Client: I have a nanobody against a bacterial protein containing a DUF433 domain, and I want to know what each change to it would do. Both chains are numbered sequentially from their first residue.
Target, possibly one domain of the full protein: MQSATLQLVREVFDDTVYEYFPIGQYIVAAPEICGGRPTFKYTRLEVATILDLIAAGWTVERLVQEYAQSHLTAESISEAVHLAKDALVTTTARTQRAT
Starting nanobody: QVQLVESGGGLVQAGGSLRLSCAASGYTDGINMMGWFRQAPGKEREGVAAMFLKSGFPLYADSVKGRFTISRDKGKNTVYLQMDSLKPEDTATYYCAALTKSGKRGYFDHWGQGTQVTVSS

A model of the two together, with the target as the first chain:
Amino acid sequence: MQSATLQLVREVFDDTVYEYFPIGQYIVAAPEICGGRPTFKYTRLEVATILDLIAAGWTVERLVQEYAQSHLTAESISEAVHLAKDALVTTTARTQRAT
Amino acid sequence: QVQLVESGGGLVQAGGSLRLSCAASGYTDGINMMGWFRQAPGKEREGVAAMFLKSGFPLYADSVKGRFTISRDKGKNTVYLQMDSLKPEDTATYYCAALTKSGKRGYFDHWGQGTQVTVSS
Repeated sequence: MQSATLQLVREVFDDTVYEYFPIGQYIVAAPEICGGRPTFKYTRLEVATILDLIAAGWTVERLVQEYAQSHLTAESISEAVHLAKDALVTTTARTQRAT
Repeated sequence: QVQLVESGGGLVQAGGSLRLSCAASGYTDGINMMGWFRQAPGKEREGVAAMFLKSGFPLYADSVKGRFTISRDKGKNTVYLQMDSLKPEDTATYYCAALTKSGKRGYFDHWGQGTQVTVSS
């Protein structure tokens, strides 16, 4: 399980400066991008958008095809799903800790 | 111009819980994130948890994931750290910190004075 380190990373990619907190290998929280909501690294593509499309019935194959310009891959989509599952499990464990 | 005031630290037995609060005052419109760092004697300061105030999205260190919860009051610049299942290793001074839009490096650039958390066996 990968963890967020609360260490701000600064990189230059395609002559653009990116600052972000790593959430996983492909997914980041960037203070200046989408209000810090999770995005795929080097893009403004939100993880929530991809998860919503999955919930609406889009296949991984269709997502990779439709978001090829953002370099979306089956692996990056898999990371998004794992992070969402981890967040759900963590939230459930905390709410079951009453008394 | 931003001031951060922590409260809620104390002494607690292992397995216990504490809730820290941090209130931001002054010019708060520029605050992007608020969060918690900690430092034990002889160790480097480390990040614990932080939250983007606009989105509410939280980040956690691995060592506290599943045990600590960062939260905030909606519409206020106050964040909380609920610390459950505390271990002696969690003993440290806990600092509230803020990342502002005016920070040149995007580092946490405002810090509180700290509150002591001591977890006994």
How does the starting design sit on the target?

Consultant: Mostly through CDR2. In the modelled complex, the binder's F52 rests against the target's F21, A29, P31 and G36. F57 covers the target's I23, A29 and P38, and L59 reaches its L6, F21 and I23. Between them, S55 hydrogen-bonds to the backbone of the target's G35 and touches R37. M33 in CDR1 and F108 in CDR3 both meet the target's F21. At the edge, framework residues handle two target arginines: F68, through its backbone, and T69 hydrogen-bond to R94, while D84 forms a salt bridge with R97 and S85 hydrogen-bonds to it. These poses and binding verdicts all come from structure prediction; nothing here has been measured.

Client: Then the starting design is the current lead. Can I order S55L with F57R, both in CDR2, without worrying about losing binding?

Consultant: No, binding likely drops, and by a large margin. S55 gives up a small polar side chain that bonds to the target's G35, and F57 gives up a ring that covers I23, A29 and P38. With both replaced, the model finds no reliable bound pose. A likely reason is that arginine brings a positive charge to a nonpolar patch, though the pair can't show which replacement hurts more. The lead stays as it is.

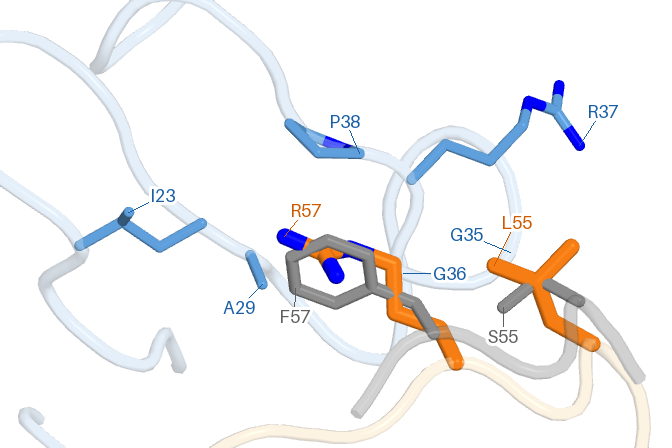
S55L and F57R near the target's I23, A29, G35, G36, R37 and P38, with the old side chains in gray, the new ones in orange and the target's residues in blue. Throughout, dashed lines are the polar contacts of just the one model drawn; the description keeps to bonds found in a majority of the models.

Client: Would a design with F52E and F57Y bind the target weaker than the current lead, or stronger?

Consultant: Weaker, most likely, and again by a lot. F52 lies on the target's F21, A29, P31 and G36, with F57 alongside on I23, A29 and P38. The variant has no dependable pose. Glutamate probably suffers here because its negative charge finds only nonpolar neighbors, but F57Y changes at the same time and may contribute. The lead is unchanged.

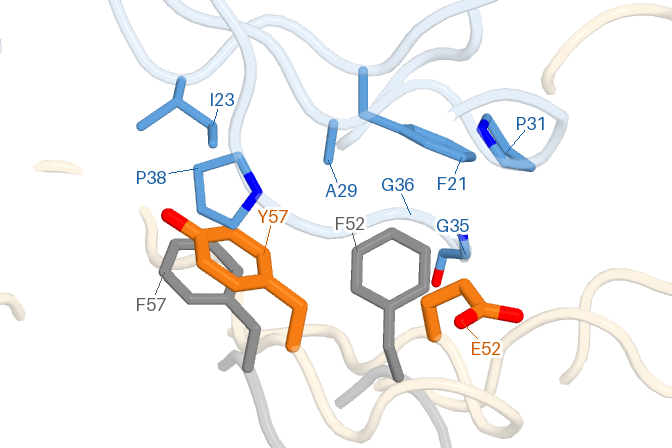
F52E and F57Y beside the target's F21, I23, A29, P31, G35, G36 and P38.

Client: How would Y107I, in CDR3, change the interaction with the target?

Consultant: It likely wouldn't change it. Y107 only grazes the target's L8, and I107 does the same. A side chain with so little contact probably has little to lose, even when an aromatic ring becomes a smaller aliphatic group. With no predicted gain, the replacement isn't carried forward.

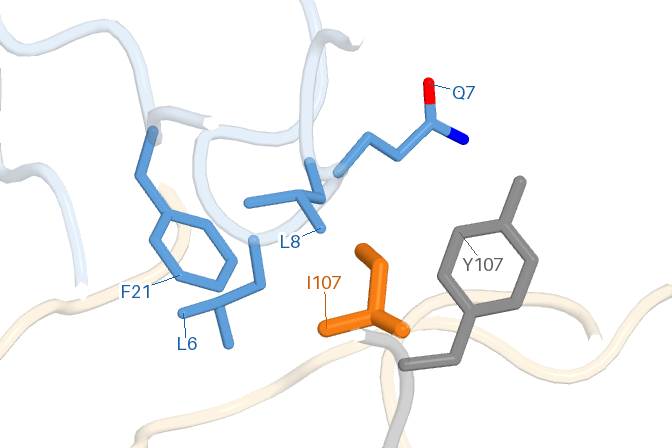
Y107I near the target's L6, Q7, L8 and F21.

Client: What does F52V together with L59V do to the strength of the complex?

Consultant: It is predicted to weaken it severely. Both positions belong to the CDR2 surface: F52 against F21, A29, P31 and G36 of the target, L59 against L6, F21 and I23. Valine is nonpolar too, but smaller than either original, so the likely problem is lost reach and contact area. No trustworthy pose emerges, and this design alone can't divide the blame. The lead stands.

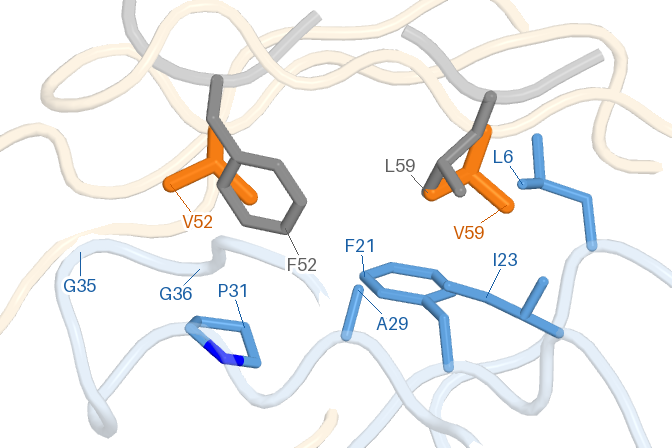
F52V and L59V near the target's L6, F21, I23, A29, P31, G35 and G36.

Client: Relative to the current lead, would G30S in CDR1 be expected to raise or lower binding?

Consultant: Neither; it would likely leave binding unchanged. Neither G30 nor S30 has a lasting contact with the target, so a small added hydroxyl probably has nothing there to help or disturb. The hydrogen bond from the binder's S85 to the target's R97 disappears from the model, yet the prediction holds level. G30S isn't adopted at this point.

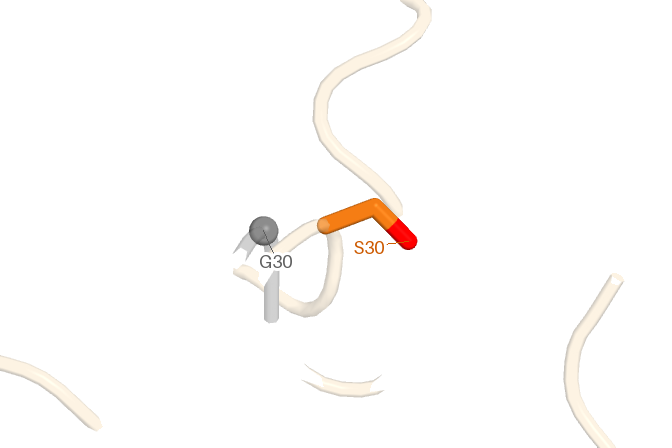
G30S, with no target residue close enough to be drawn.

Client: True or false: with S55N, Y107E and F108Y, the binder no longer binds the target as well as the current lead.

Consultant: True; it is expected to bind far less well. S55 loses its place beside the target's G35 and R37, F108 its place on F21, and Y107 its slight touch on L8, because the model can't place the variant with confidence. Extra bulk at 55 and 108, two contact points, is a plausible cause. The three replacements arrive together, so none can be singled out. The lead remains.

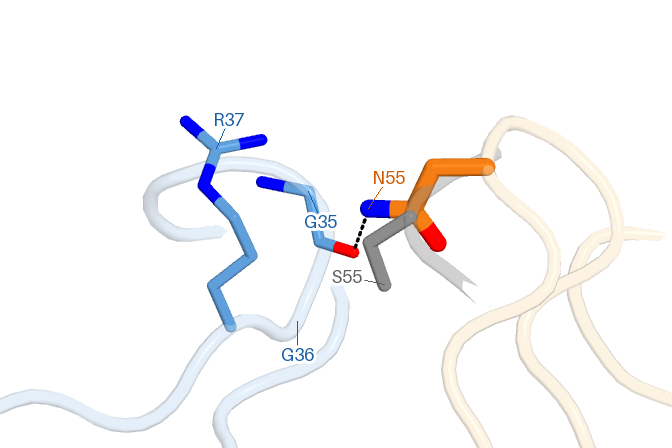
S55N near the target's G35, G36 and R37.

Client: Can I order L99V with F108L, both in CDR3, without worrying about losing binding?

Consultant: No, binding likely drops, clearly though not as drastically as in the worst cases so far. L99 has a marginal contact with the target's P31, while F108 rests on F21. The new pose is unreliable. Leucine at 108 keeps the nonpolar character but gives up the aromatic ring facing F21, which may be the cost; L99V could share in it. The lead is kept.

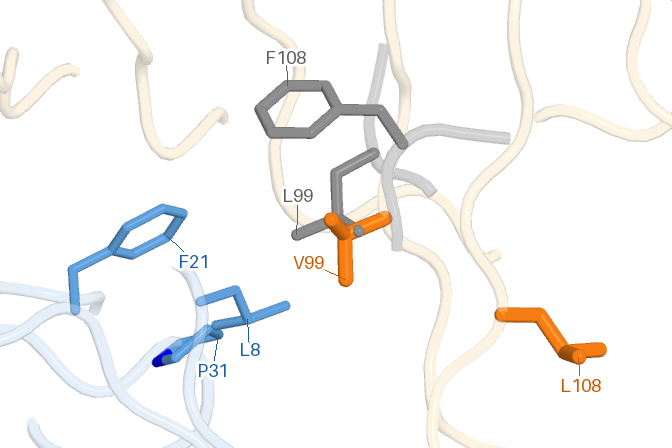
L99V and F108L near the target's L8, F21 and P31.

Client: Would S102D with R105G, also in CDR3, make a weaker binder than the current lead, or a stronger one?

Consultant: Probably neither; the prediction is roughly equal. Residue 102 has no stable target contact before or after. R105 only brushes the target's E19, and G105 lightly touches L8, R10 and E19. An arginine near a glutamate sounds valuable, but this contact is probably too slight to matter much. S85 again loses its bond to R97 without a predicted penalty. The lead doesn't change.

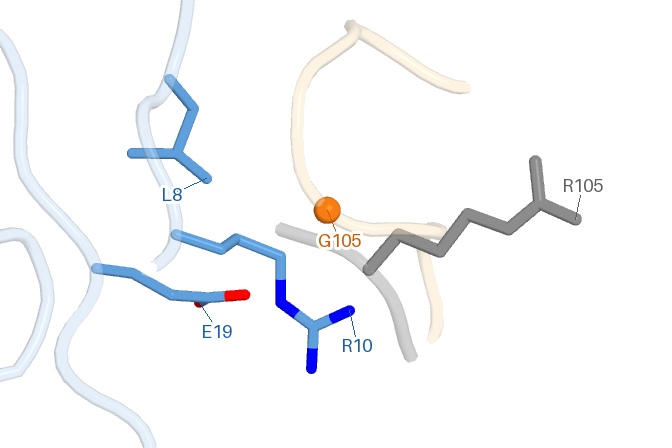
R105G near the target's L8, R10 and E19.

Client: How would M33L and R105W change the interaction with the target?

Consultant: They likely wouldn't change it. L33 keeps the contact M33 makes with the target's F21, as one nonpolar side chain of similar size can do for another. W105 trades the faint touch on E19 for a fuller contact with R10. That looks like a gain, but the predicted binding doesn't move, and the S85 bond to R97 is missing here too. Neither replacement is carried forward.

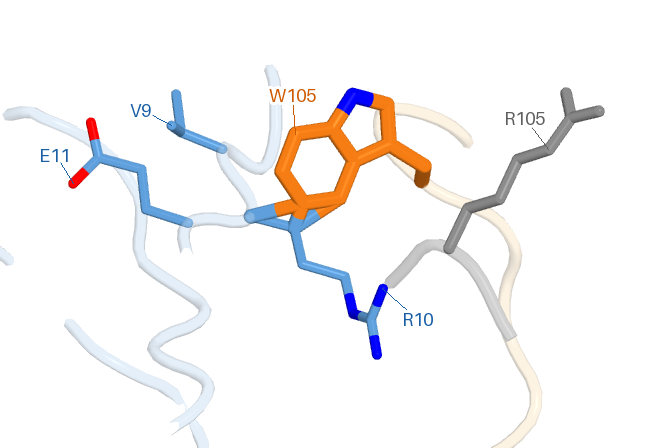
R105W near the target's V9, R10 and E11, with the old binder laid onto the new pose.

Client: What does the combination of G30S, K101N and Y107N do to the strength of the complex?

Consultant: It strengthens it, according to the prediction, and this becomes the current lead with all three replacements. The contacts don't explain why: residues 30 and 101 have no steady partner on the target in either version, and N107 touches L8 as lightly as Y107 did. G30S alone left binding level, so the gain more likely involves K101N, Y107N or the combination.

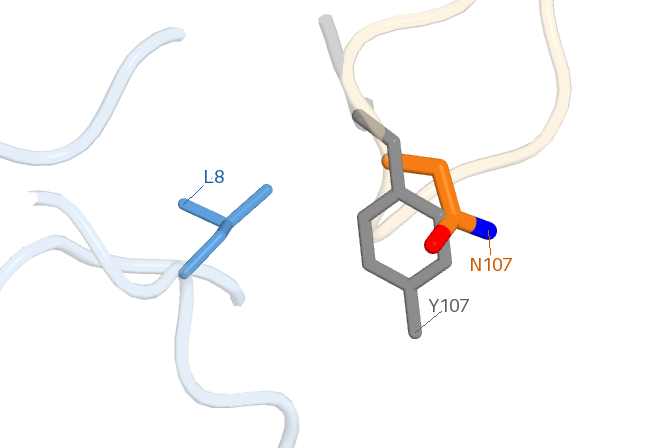
Y107N near the target's L8.

Client: Relative to that new lead, would T100V, in CDR3, be expected to raise or lower binding?

Consultant: Raise it, most likely, so V100 joins the lead. Neither threonine nor valine makes a steady contact at 100. The differences are nearby: F52 now also reaches the target's A30, S102 hydrogen-bonds to E32, and the backbone of G103 hydrogen-bonds to E19. Since valine is close to threonine in size but lacks its hydroxyl, the benefit may be indirect, through how the loop settles.

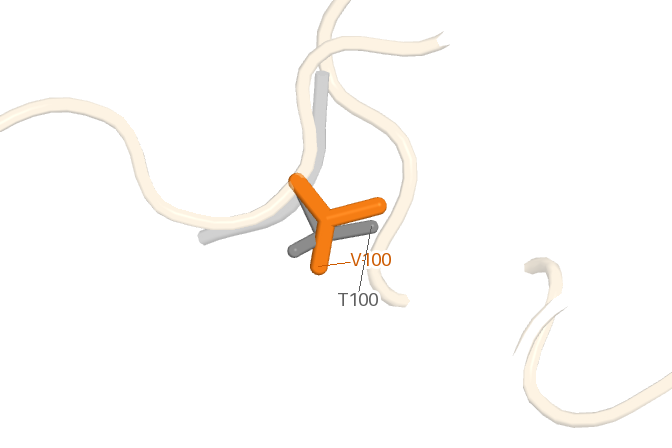
T100V, with no target residue close enough to be drawn.

Client: True or false: with L59V as the only replacement, the binder no longer binds the target as well as the current lead.

Consultant: True; it is predicted to bind far less well. In this lead, L59 touches the target's L6, F21, I23 and A29. V59 keeps only L6, probably because it is shorter. F57 picks up A29, but N32 loses its hydrogen bond to the backbone of P31, F52 loses G35, and the backbone of G106 loses its bond to E19. So valine at 59 is damaging by itself, which leaves the share of F52V in the earlier pair unknown. The lead keeps L59.

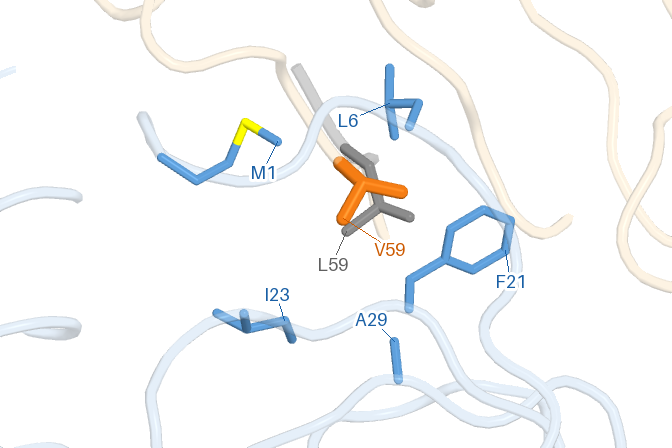
L59V near the target's M1, L6, F21, I23 and A29.

Client: Can I order L59Q without worrying about losing binding?

Consultant: No, a large drop is expected. Glutamine is about as long as leucine, but its polar amide would have to sit among L6, F21, I23 and A29, all nonpolar. That mismatch is the likely reason the model no longer commits to a pose. This is a single replacement, so the loss belongs to position 59. The lead is unchanged.

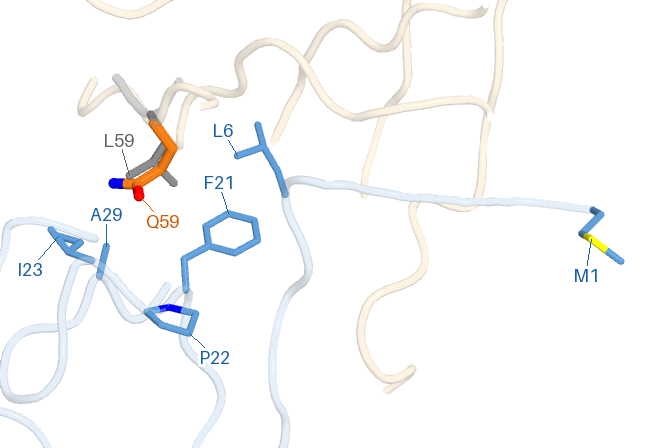
L59Q near the target's M1, L6, F21, P22, I23 and A29.

Client: Would N32D with F52L, one in CDR1 and one in CDR2, bind the target weaker than the current lead, or stronger?

Consultant: Weaker, most likely, and far weaker. N32 hydrogen-bonds to the backbone of the target's P31, and F52 spreads over F21, A29, A30, P31, G35 and G36. Neither set of contacts survives in a credible pose. Leucine is smaller than phenylalanine and has no aromatic ring, so it may not cover that surface, but N32D could also be responsible. The lead stays put.

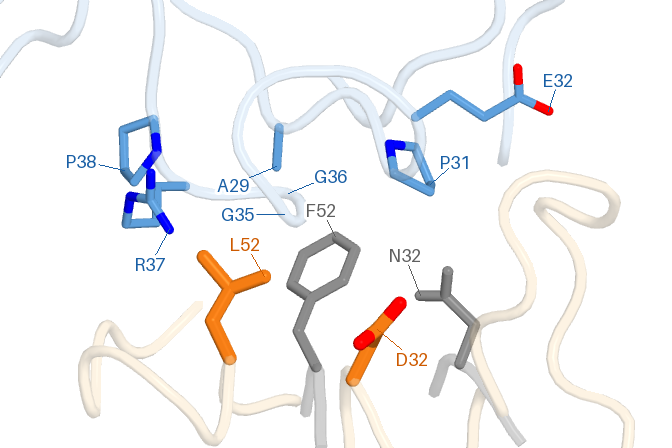
N32D and F52L near the target's A29, P31, E32, G35, G36, R37 and P38.

Client: How would M33V change the interaction with the target?

Consultant: It likely wouldn't change the strength, though the contacts shift. M33 sits firmly on the target's F21; the shorter V33 only skims F21 and P31. F52 also loses A30 and G35, while L99 gains a contact with L8, which may offset part of the loss. With binding predicted level, M33 stays in the lead.

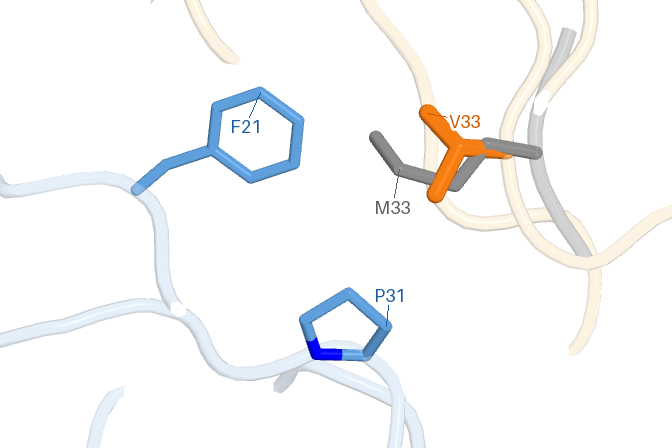
M33V near the target's F21 and P31.

Client: What does M33Y with S55W and K104W do to the strength of the complex?

Consultant: It is predicted to weaken it greatly. M33 lies on the target's F21, S55 bonds to the backbone of G35 and rests against that residue, and the backbone of K104 hydrogen-bonds to R10. With three large aromatic residues in their place, no pose is convincing. Tryptophan is much larger than serine, so crowding at 55 is a reasonable suspicion, but the design doesn't isolate it. The lead holds.

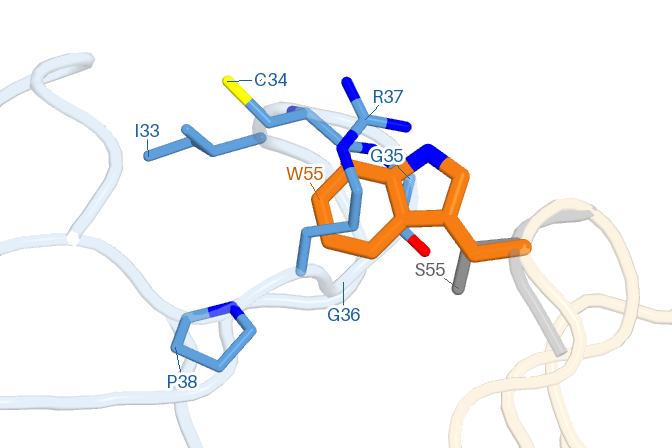
S55W near the target's I33, C34, G35, G36, R37 and P38, with the variant laid onto the earlier design's pose.

Client: Relative to the current lead, would D29S in CDR1 with G106N in CDR3 be expected to raise or lower binding?

Consultant: Raise it, most likely, and both replacements enter the lead. Residue 29 has no steady target contact either way. At 106, glycine offers only a backbone hydrogen bond to the target's E19. N106 has backbone bonds to R10 and E19, hydrogen bonds to E19 and E32, and a contact with P31. Its polar side chain suits those two acids, a plausible source of the gain, though D29S isn't tested separately. L99 also gains F21, and N101 bonds to E32. In exchange, F52 loses A30, S102 loses E32, G103 loses its backbone bond to E19, and R105 comes near R10, a like charge.

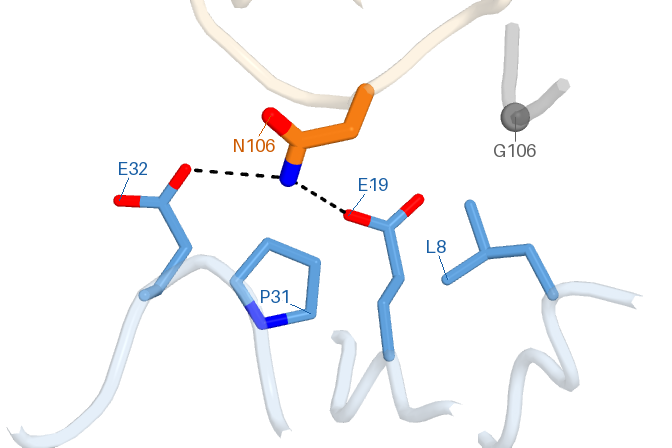
G106N near the target's L8, E19, P31 and E32, with the old binder laid onto the new pose.

Client: Which design is the overall best, then, and what does this target want from a binder?

Consultant: The best is this last one, carrying D29S, G30S, T100V, K101N, G106N and Y107N, and predicted to bind far better than the start.
Final nanobody: QVQLVESGGGLVQAGGSLRLSCAASGYTSSINMMGWFRQAPGKEREGVAAMFLKSGFPLYADSVKGRFTISRDKGKNTVYLQMDSLKPEDTATYYCAALVNSGKRNNFDHWGQGTQVTVSS

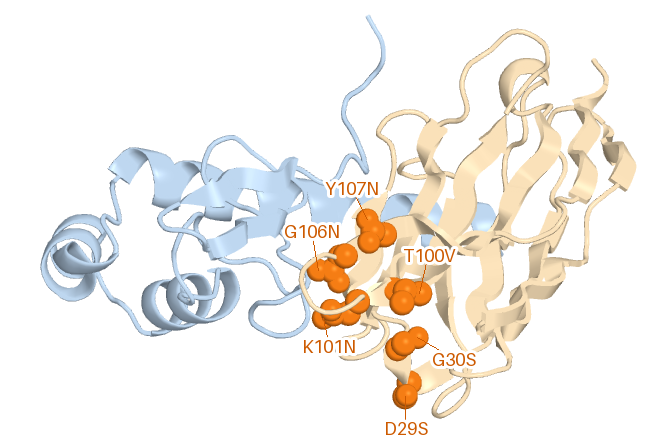
The whole final complex, with the target in pale blue, the binder in pale orange and the side chains that differ from the start as orange spheres.

Consultant: The predictions favor a nonpolar CDR2 surface against the target's L6, F21, I23, A29, P31 and P38. Position 59 gives the clearest lesson: keep leucine, since both a shorter valine and a polar glutamine are costly on their own. Phenylalanine looks best at 52 and 57. Glutamate, valine and leucine at 52, and arginine and tyrosine at 57, all appear in designs that fail, but always with another replacement, so those lessons are less certain.

At 55, a small serine beside the target's G35 is the safe choice; leucine, asparagine and tryptophan appear only in failing combinations. Phenylalanine at 108 has similar, indirect support. Position 33 needs a nonpolar side chain for F21 but is more forgiving: valine holds level alone, and leucine does so alongside R105W.

Around that patch, polar groups fit the target's charged residues. In the final model, N101 and N106 bond to E32, N106 also to E19, and N107 to R10. Asparagine at 106 is promising, though its gain came with D29S. Valine at 100 helps on its own, without a direct contact to explain it.

What to avoid is charge or lost size in the CDR2 patch, and extra bulk at 55. Position 105 matters less: glycine and tryptophan both appear in designs that hold level. The S85 bond to R97 also seems dispensable, since several designs lose it with no predicted cost.